Mutating an antibody Fv against bacterial 8-oxo-dGTP diphosphatase

The surface this antibody covers on bacterial 8-oxo-dGTP diphosphatase runs from the start of one helix, across strands bearing both charged and nonpolar side chains, to the C-terminal helix. VL mostly takes the first of these helices, while VH lies over the strands and the terminal helix.

Target: MNQRIEVVGAVIVKEGKVLCTQRSVTMRLPHKWEFPGGKVEAGETLKEALVREIKEELDCVIQVNEKITRTEFDYTKSKIALNTFYCSLKGDDIELLEHEAMKWVAPKELLKLTWAPADIPTVRMIMRQMND

Starting Fv: VH: EVQLVQSGAEVKKPGSSVKVSCKASGGSSKNFTYSWVRQAPGQGLEWMGVIFLLSGTTNYAQKFQGRVTITADESTSTAYMELSSLRSEDTAVYYCARKEFNVLQMTSVQYWGQGTLVTVSS VL: NFMLTQPHSVSESPGKTVTISCTRSSGGIEFYNVQWYQQRPGSAPTTVIYDNNKRPSGVPDRFSGSIDSSSNSASLTISGLKTEDEADYYCQSEDDRLDQDVFGGGTKLTVL

Structure prediction before any mutation:
Amino acid sequence: MNQRIEVVGAVIVKEGKVLCTQRSVTMRLPHKWEFPGGKVEAGETLKEALVREIKEELDCVIQVNEKITRTEFDYTKSKIALNTFYCSLKGDDIELLEHEAMKWVAPKELLKLTWAPADIPTVRMIMRQMND
Amino acid sequence: EVQLVQSGAEVKKPGSSVKVSCKASGGSSKNFTYSWVRQAPGQGLEWMGVIFLLSGTTNYAQKFQGRVTITADESTSTAYMELSSLRSEDTAVYYCARKEFNVLQMTSVQYWGQGTLVTVSS
Amino acid sequence: NFMLTQPHSVSESPGKTVTISCTRSSGGIEFYNVQWYQQRPGSAPTTVIYDNNKRPSGVPDRFSGSIDSSSNSASLTISGLKTEDEADYYCQSEDDRLDQDVFGGGTKLTVL
């Protein structure tokens, strides 16, 4: 049995909206929307991995805050656990280094995007926690 | 201002179970958890587990896995912790704690109950 | 797994300043939020610092918190010490892999 791969994702919140990023043509599940992040490397905690991935992908620094959820998802060839966290930006500049597009989305509008399936439980949790 | 009021002290025999309640009042956040922490006489604080109310997910310290059950009843704003197969080393004050998270401010504040002494003696 | 290490005890005179350290054994301290709890004898813990450096309502501003990435530690600083500050102090942070809270061993503060 393949071991479950630990993955992290950042839900970056600014002015009540959430940053969503679109996977590029070269990524698995191309053109699907996701929260930016990546695999945890040996020796890293989850939050260390998340800060590193966001710097690599968006060229920005984040503060990692509360964990949202852990989503286990089984692809045909791999099993992952996506750990998502609410985050805030320590600066204002974002540069897409890997993703095709980004969008700041109000929580009520999140399900209008076509999400990678592993991100959907996080989307639903955000809608429960940030709506009202 | 969240206030947490716990059930009263209990004296239990080894091998039995105890269920401690924690009733919350106040609170404005829709994003919160209940945790249970115990403190044996003369010892430090020991985390036992947590329940995430929106998902109903629980997570327990390995030491207590299989013996502890944490539940919550939203209609009464009450959390519960049940510890089974009690031993003398389970004698402790059991605290409930409620952590409220404000997503817009990115702040997390924890409130504590008054504690419940559970004495396990033969 | 990681540990939070605190000194067993500290003491200082009224009116002076004391600092209680909390060293994280693995993972960078700057990536986590550290809480500090005060526990007076016979009482439940209360939060005196949350999110590294913030005070709940009602906590005097002579209590402050900080983190230092070079020593991988958090600190609770109490200035203008009063006899009522005599208590046990616990730091707490989280283990994000296990979804668990981790407490330091506690520090007994004596005000002489």

Every structure here is computed, and each effect on binding comes from a calculated assessment of the interface rather than an experiment. Binder residues are labelled VH or VL, and unlabelled ones belong to the target. Numbering is sequential along each chain, without an antibody numbering scheme. Each step is built on and compared with the current lead, initially the starting Fv.

Step 1. Isoleucine goes in place of VH Val103, a CDR-H3 residue resting against Tyr86 and Met130. The variant ranks higher and becomes the current lead. Isoleucine keeps both neighbours and also reaches Gln129, while VH Lys30, VH Asn31 and VH Leu54 gain hydrogen bonds to the terminal helix. The extra carbon probably fills the space between strand and helix better.

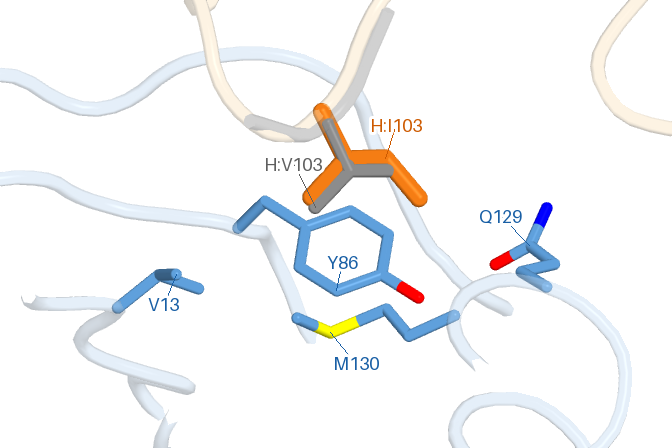
Isoleucine in place of VH Val103 near Tyr86, Gln129 and Met130, with the old side chain gray, the new one orange and target residues blue. These views use one predicted model apiece and draw its polar contacts as dashes; a bond that most other predictions lack is treated as absent in the text.

Step 2. Tyrosine in place of VH Phe101 comes with alanine in place of VL Gly27. The CDR-H3 phenylalanine lies against Glu66 and Tyr86, and the CDR-L1 glycine grazes Thr45 and Glu48. The modelled interface deteriorates sharply. Tyrosine hydrogen-bonds to Gln129 but leaves Tyr86, and VL Gly28 loses its backbone bond to Glu48. A displaced ring or a disturbed VL loop could each be responsible.

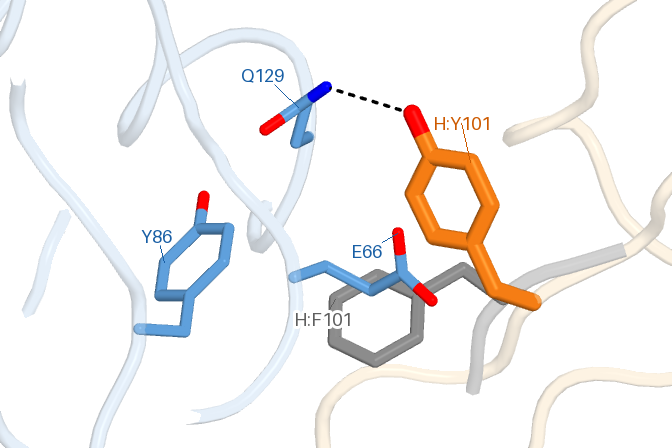
Tyrosine in place of VH Phe101, with Glu66, Tyr86 and Gln129.

Step 3. Tyrosines go in place of VH Leu54 in CDR-H2 and VL Phe31 in CDR-L1. The leucine touches Met125 and Gln129 and bonds to Arg128 through its backbone, while the phenylalanine covers Glu48 and Val51. Together they are predicted to be harmless, and neither is kept. VH Tyr54 trades the old contacts for packing against Arg128, and VL Tyr31 retains both partners, suggesting room for a hydroxyl there.

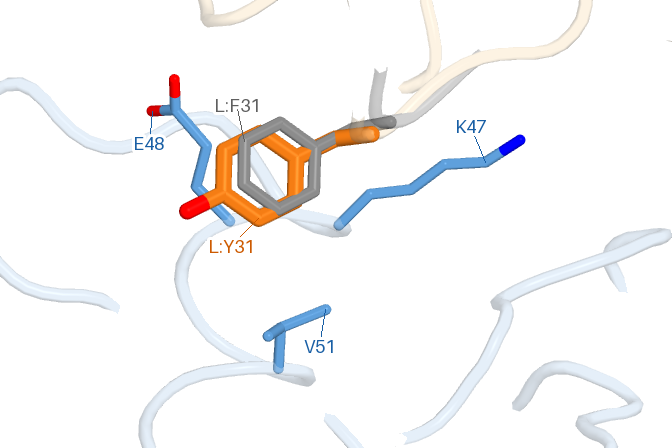
Tyrosine in place of VL Phe31, beside Lys47, Glu48 and Val51.

Step 4. The mutation is arginine in place of VH Ser108, a CDR-H3 residue that only brushes Glu66 in the current lead. It is predicted to weaken binding greatly. Arginine does form a salt bridge with Glu66, but VH Lys30 and VH Asn31 lose their bonds to the terminal helix backbone. Glu66 already pairs with VH Lys99, so a bulky second partner may add little while shifting VH.

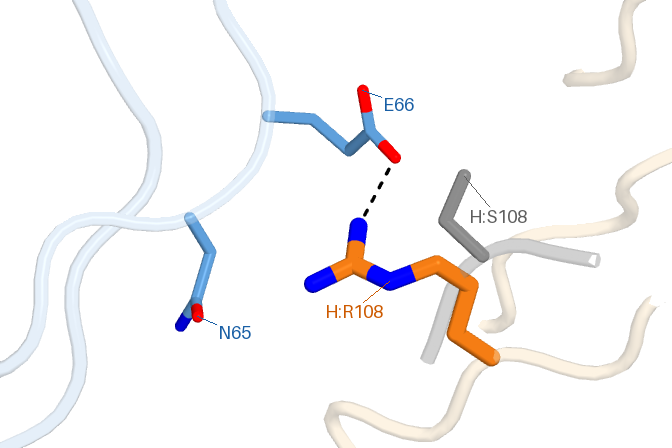
Arginine in place of VH Ser108, with Asn65 and Glu66.

Step 5. Serine goes in place of VH Phe101, the ring against Glu66 and Tyr86, and aspartate in place of VL Gly27, on the fringe of Thr45 and Glu48. This pair ranks lower. Serine hydrogen-bonds to Glu66 and some contacts appear elsewhere, but the ring's packing and two bonds to Arg128 disappear. The aspartate also sits near the like charge of Glu48, so lost packing and repulsion may both contribute.

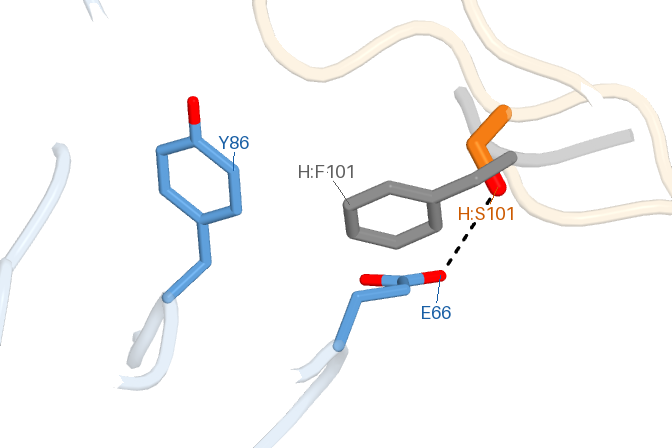
Serine in place of VH Phe101, next to Glu66 and Tyr86.

Step 6. Glutamate in place of VL Asp99 lengthens a CDR-L3 acid that forms a salt bridge with Lys67. The ranking is essentially unchanged, so aspartate stays. Glutamate makes the same bridge, probably because a flexible lysine can meet an acid of either length.

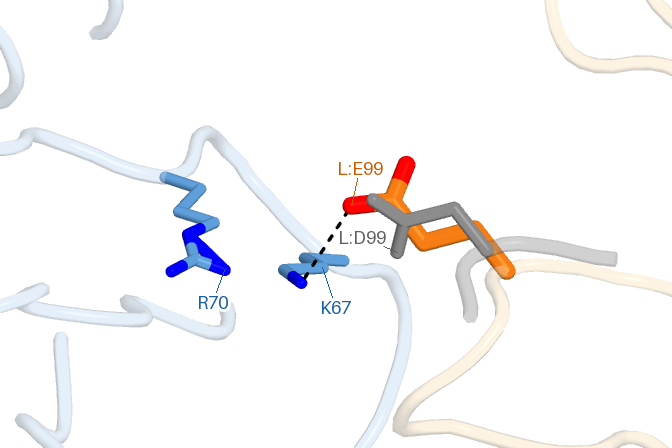
Glutamate in place of VL Asp99, with Lys67 and Arg70.

Step 7. In CDR-H1, glutamate goes in place of VH Asn31, which touches Gln129 and hydrogen-bonds to its backbone. The mutation is predicted to be harmful. Glutamate still bonds to Gln129, though no longer to its backbone, and VH Lys30 loses the backbone of Arg128. A likely reason is that asparagine can donate a hydrogen bond to a carbonyl exposed at a helix end, whereas a carboxylate cannot.

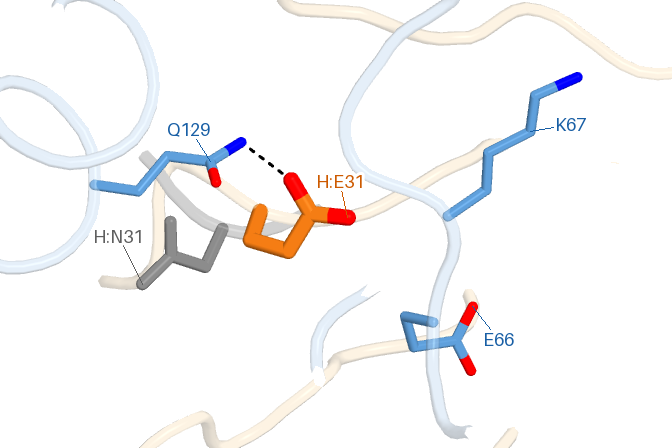
Glutamate in place of VH Asn31, with Glu66, Lys67 and Gln129.

Step 8. Aspartate in place of VH Phe101 is combined with glutamate in place of VL Asp96. The ring contacts Glu66 and Tyr86, while the CDR-L3 acid nestles against Leu46, Lys47 and Phe85 and bonds to the Lys47 backbone. The variant ranks far lower. No reliable bound arrangement emerges, so its contacts are unknown, although an acid beside Glu66 is a plausible source of trouble.

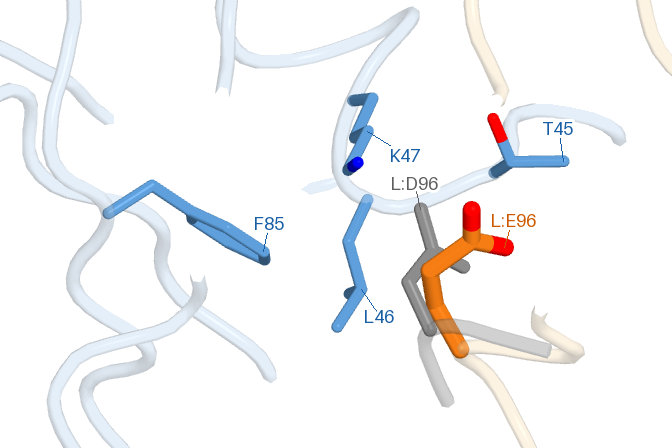
Glutamate in place of VL Asp96, overlaid on the earlier design's pose near Leu46, Lys47 and Phe85.

Step 9. CDR-H3 receives asparagine in place of VH Lys99, the salt bridge partner of Glu66, and methionine in place of VH Ile103, which sits among Tyr86, Gln129 and Met130. Predicted binding weakens severely. The Fv cannot be placed with confidence, and the cost of removing the charge cannot be separated from that of replacing a branched side chain with a more flexible one.

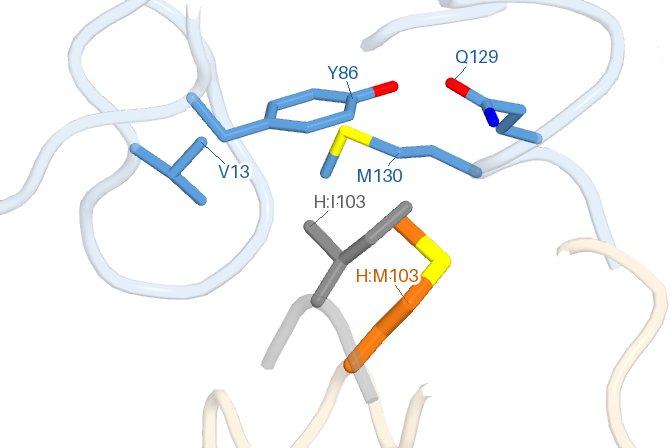
Methionine in place of VH Ile103, overlaid on the earlier design's pose near Tyr86, Gln129 and Met130.

Step 10. Arginine goes in place of VH Phe101, whose ring meets Glu66 and Tyr86. This is predicted to be very harmful. The model settles on no trustworthy complex, even though arginine could in principle pair with Glu66. The position seems to need nonpolar ring packing more than a complementary charge.

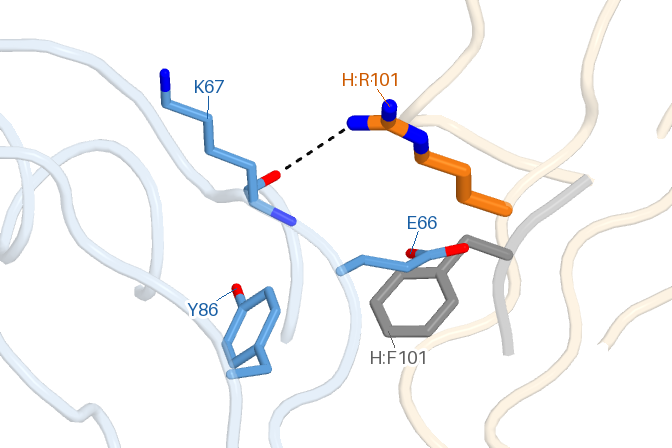
Arginine in place of VH Phe101, with Glu66, Lys67 and Tyr86.

Step 11. Leucines go in place of VH Ile103, which contacts Tyr86, Gln129 and Met130, and VL Phe31, which contacts Glu48 and Val51. The modelled interface deteriorates. VH Leu103 misses Met130, VL Leu31 gives up Val51 for Lys47, and VH Met106 loses Cys87. Both positions remain hydrophobic, which points to shape as the problem without showing which mutation matters more.

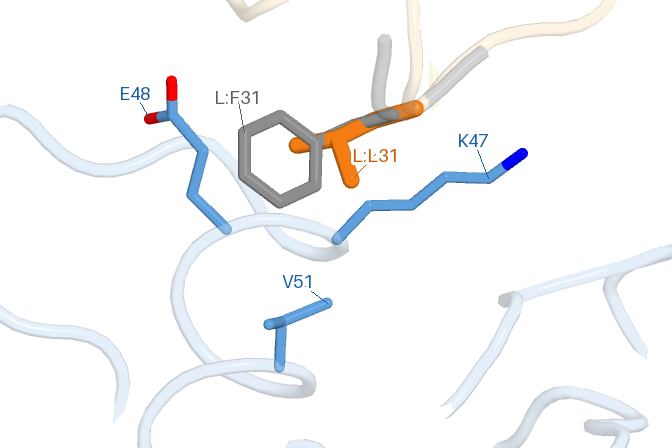
Leucine in place of VL Phe31, near Lys47, Glu48 and Val51.

Step 12. Glutamate in place of VL Asp96 now comes alone, changing the acid that touches Leu46, Lys47 and Phe85. It ranks level with the current lead and is not retained. Glutamate keeps that packing and bonds to the backbones of Leu46 and Lys47, although VL Arg97 loses its bond to Glu44. This tolerance implicates the aspartate at VH position 101 in the large drop of step 8.

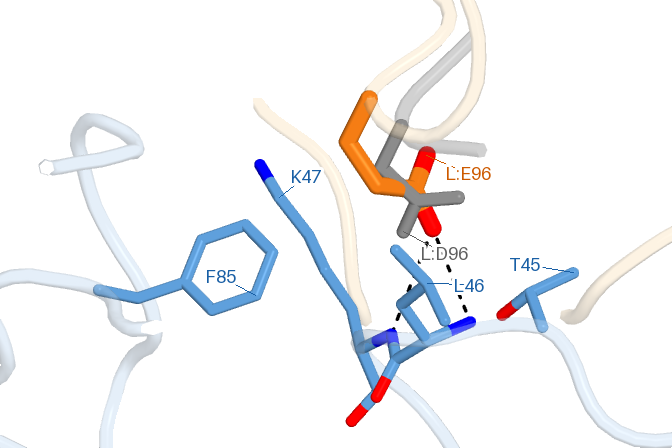
Glutamate in place of VL Asp96, with Thr45, Leu46, Lys47 and Phe85.

Step 13. Methionine goes in place of VL Asp96, which lies against Leu46 and Phe85 and hydrogen-bonds to the Lys47 backbone. The design ranks much lower. There is no dependable structure to inspect, but the contrast with glutamate suggests that the carboxylate matters. Backbone NH groups are exposed at the start of a helix, and an acid can cap them far better than methionine can.

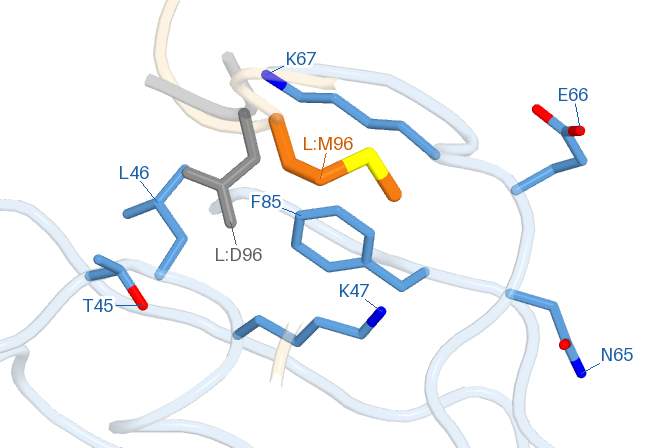
Methionine in place of VL Asp96, near Leu46, Lys47, Lys67 and Phe85.

Step 14. Proline in place of VH Leu53 in CDR-H2 accompanies methionine in place of VH Gln110 in CDR-H3. Neither original residue touches the target consistently. The pair is predicted to strengthen binding, and both enter the current lead. The new residues make no steady contact either, though VH Asn31 gains a hydrogen bond to Gln129 and VL Glu94 is no longer close to Glu66. An indirect effect on loop shape is possible, but direct contacts do not explain the gain.

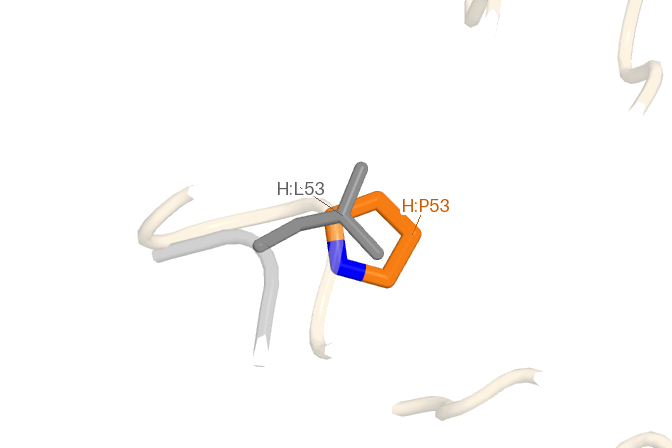
Proline in place of VH Leu53, with no target residue near enough to draw.

Step 15. Histidine goes in place of VL Tyr32, a CDR-L1 residue that hydrogen-bonds to Thr45 and leans on Thr45 and Lys47. The modelled interface improves, and the mutation is carried forward. Histidine makes the same contacts, while VL Glu94 loses its salt bridge to Lys47 and again approaches Glu66. The smaller ring may fit better, but these contacts leave the improvement unexplained.

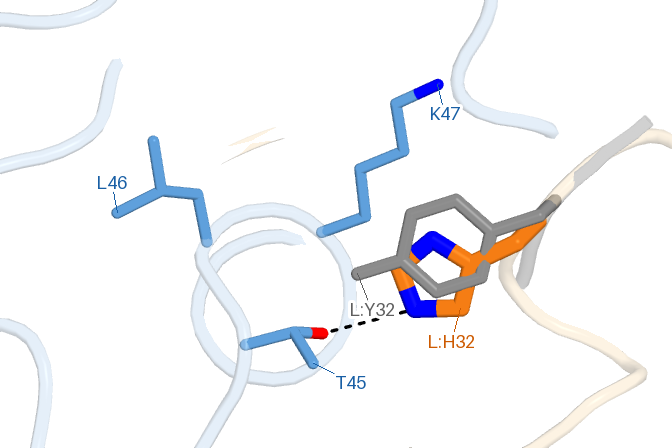
Histidine in place of VL Tyr32, beside Thr45, Leu46 and Lys47.

Step 16. CDR-L3 takes lysine in place of VL Arg97, which bonds to the Glu44 backbone and lies along Leu46. Predicted binding hardly changes, and arginine stays. Lysine reproduces both contacts, so either long, basic side chain appears adequate.

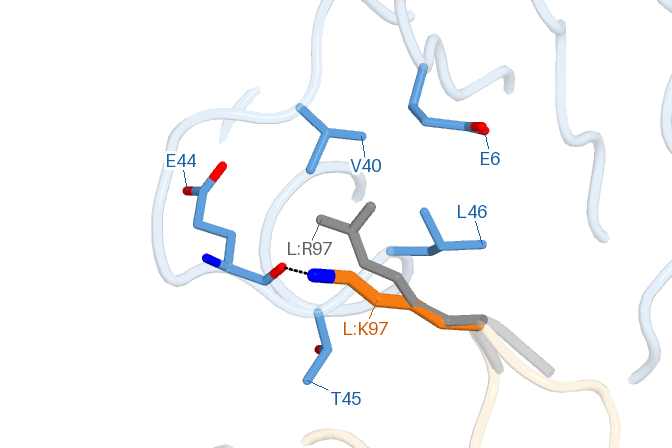
Lysine in place of VL Arg97, near Glu44, Thr45 and Leu46.

Step 17. Tyrosine goes in place of VH Phe52, a CDR-H2 residue that touches Gln129 in the current lead. The variant ranks about the same and is not adopted. Tyrosine has no lasting target contact and VL Asp99 loses Lys67, but VH Phe101 reaches Asn65 and VL Glu94 regains Lys47. These gains and losses may cancel.

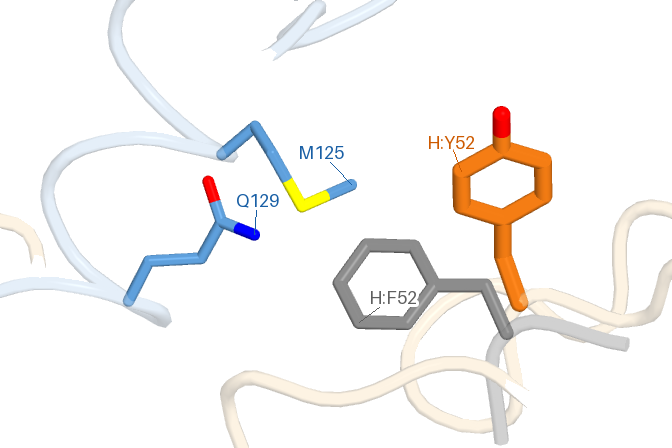
Tyrosine in place of VH Phe52, with Met125 and Gln129.

The best design overall is the one from step 15, carrying VH Pro53, VH Ile103, VH Met110 and VL His32. It ranks far higher than the start, and its interface is predicted with confidence.

Final Fv: VH: EVQLVQSGAEVKKPGSSVKVSCKASGGSSKNFTYSWVRQAPGQGLEWMGVIFPLSGTTNYAQKFQGRVTITADESTSTAYMELSSLRSEDTAVYYCARKEFNILQMTSVMYWGQGTLVTVSS VL: NFMLTQPHSVSESPGKTVTISCTRSSGGIEFHNVQWYQQRPGSAPTTVIYDNNKRPSGVPDRFSGSIDSSSNSASLTISGLKTEDEADYYCQSEDDRLDQDVFGGGTKLTVL

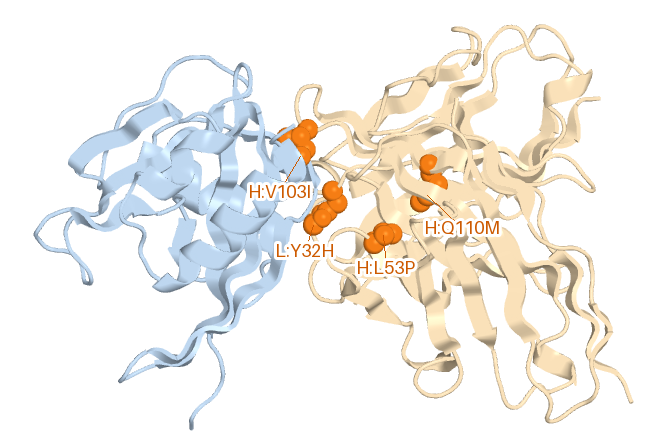
The whole final complex, with the target pale blue, the binder pale orange and side chains that differ from the start as orange spheres.

Over the target's strands, the predictions favor a well-fitted hydrophobic CDR-H3: phenylalanine at VH 101 and isoleucine at VH 103, supported by VH Met106 against Val13 and Tyr86 and by VH Lys99 paired with Glu66. At the terminal helix they favor hydrogen bonds to the backbone from VH Lys30 and VH Asn31. VH Pro53 and VH Met110 are supported only as a pair.

Around the other helix, the predictions favor an acid of either length at VL 96, histidine over tyrosine at VL 32, and probably an aromatic ring at VL 31. Arginine or lysine serves at VL 97, as does either acid at VL 99 opposite Lys67. They argue against replacing VH Phe101 with a charged residue, putting arginine at VH 108 or glutamate at VH 31, and removing the VL 96 carboxylate. On this modelled surface, a new salt bridge seems a poor trade for existing hydrogen bonds to the target's backbone.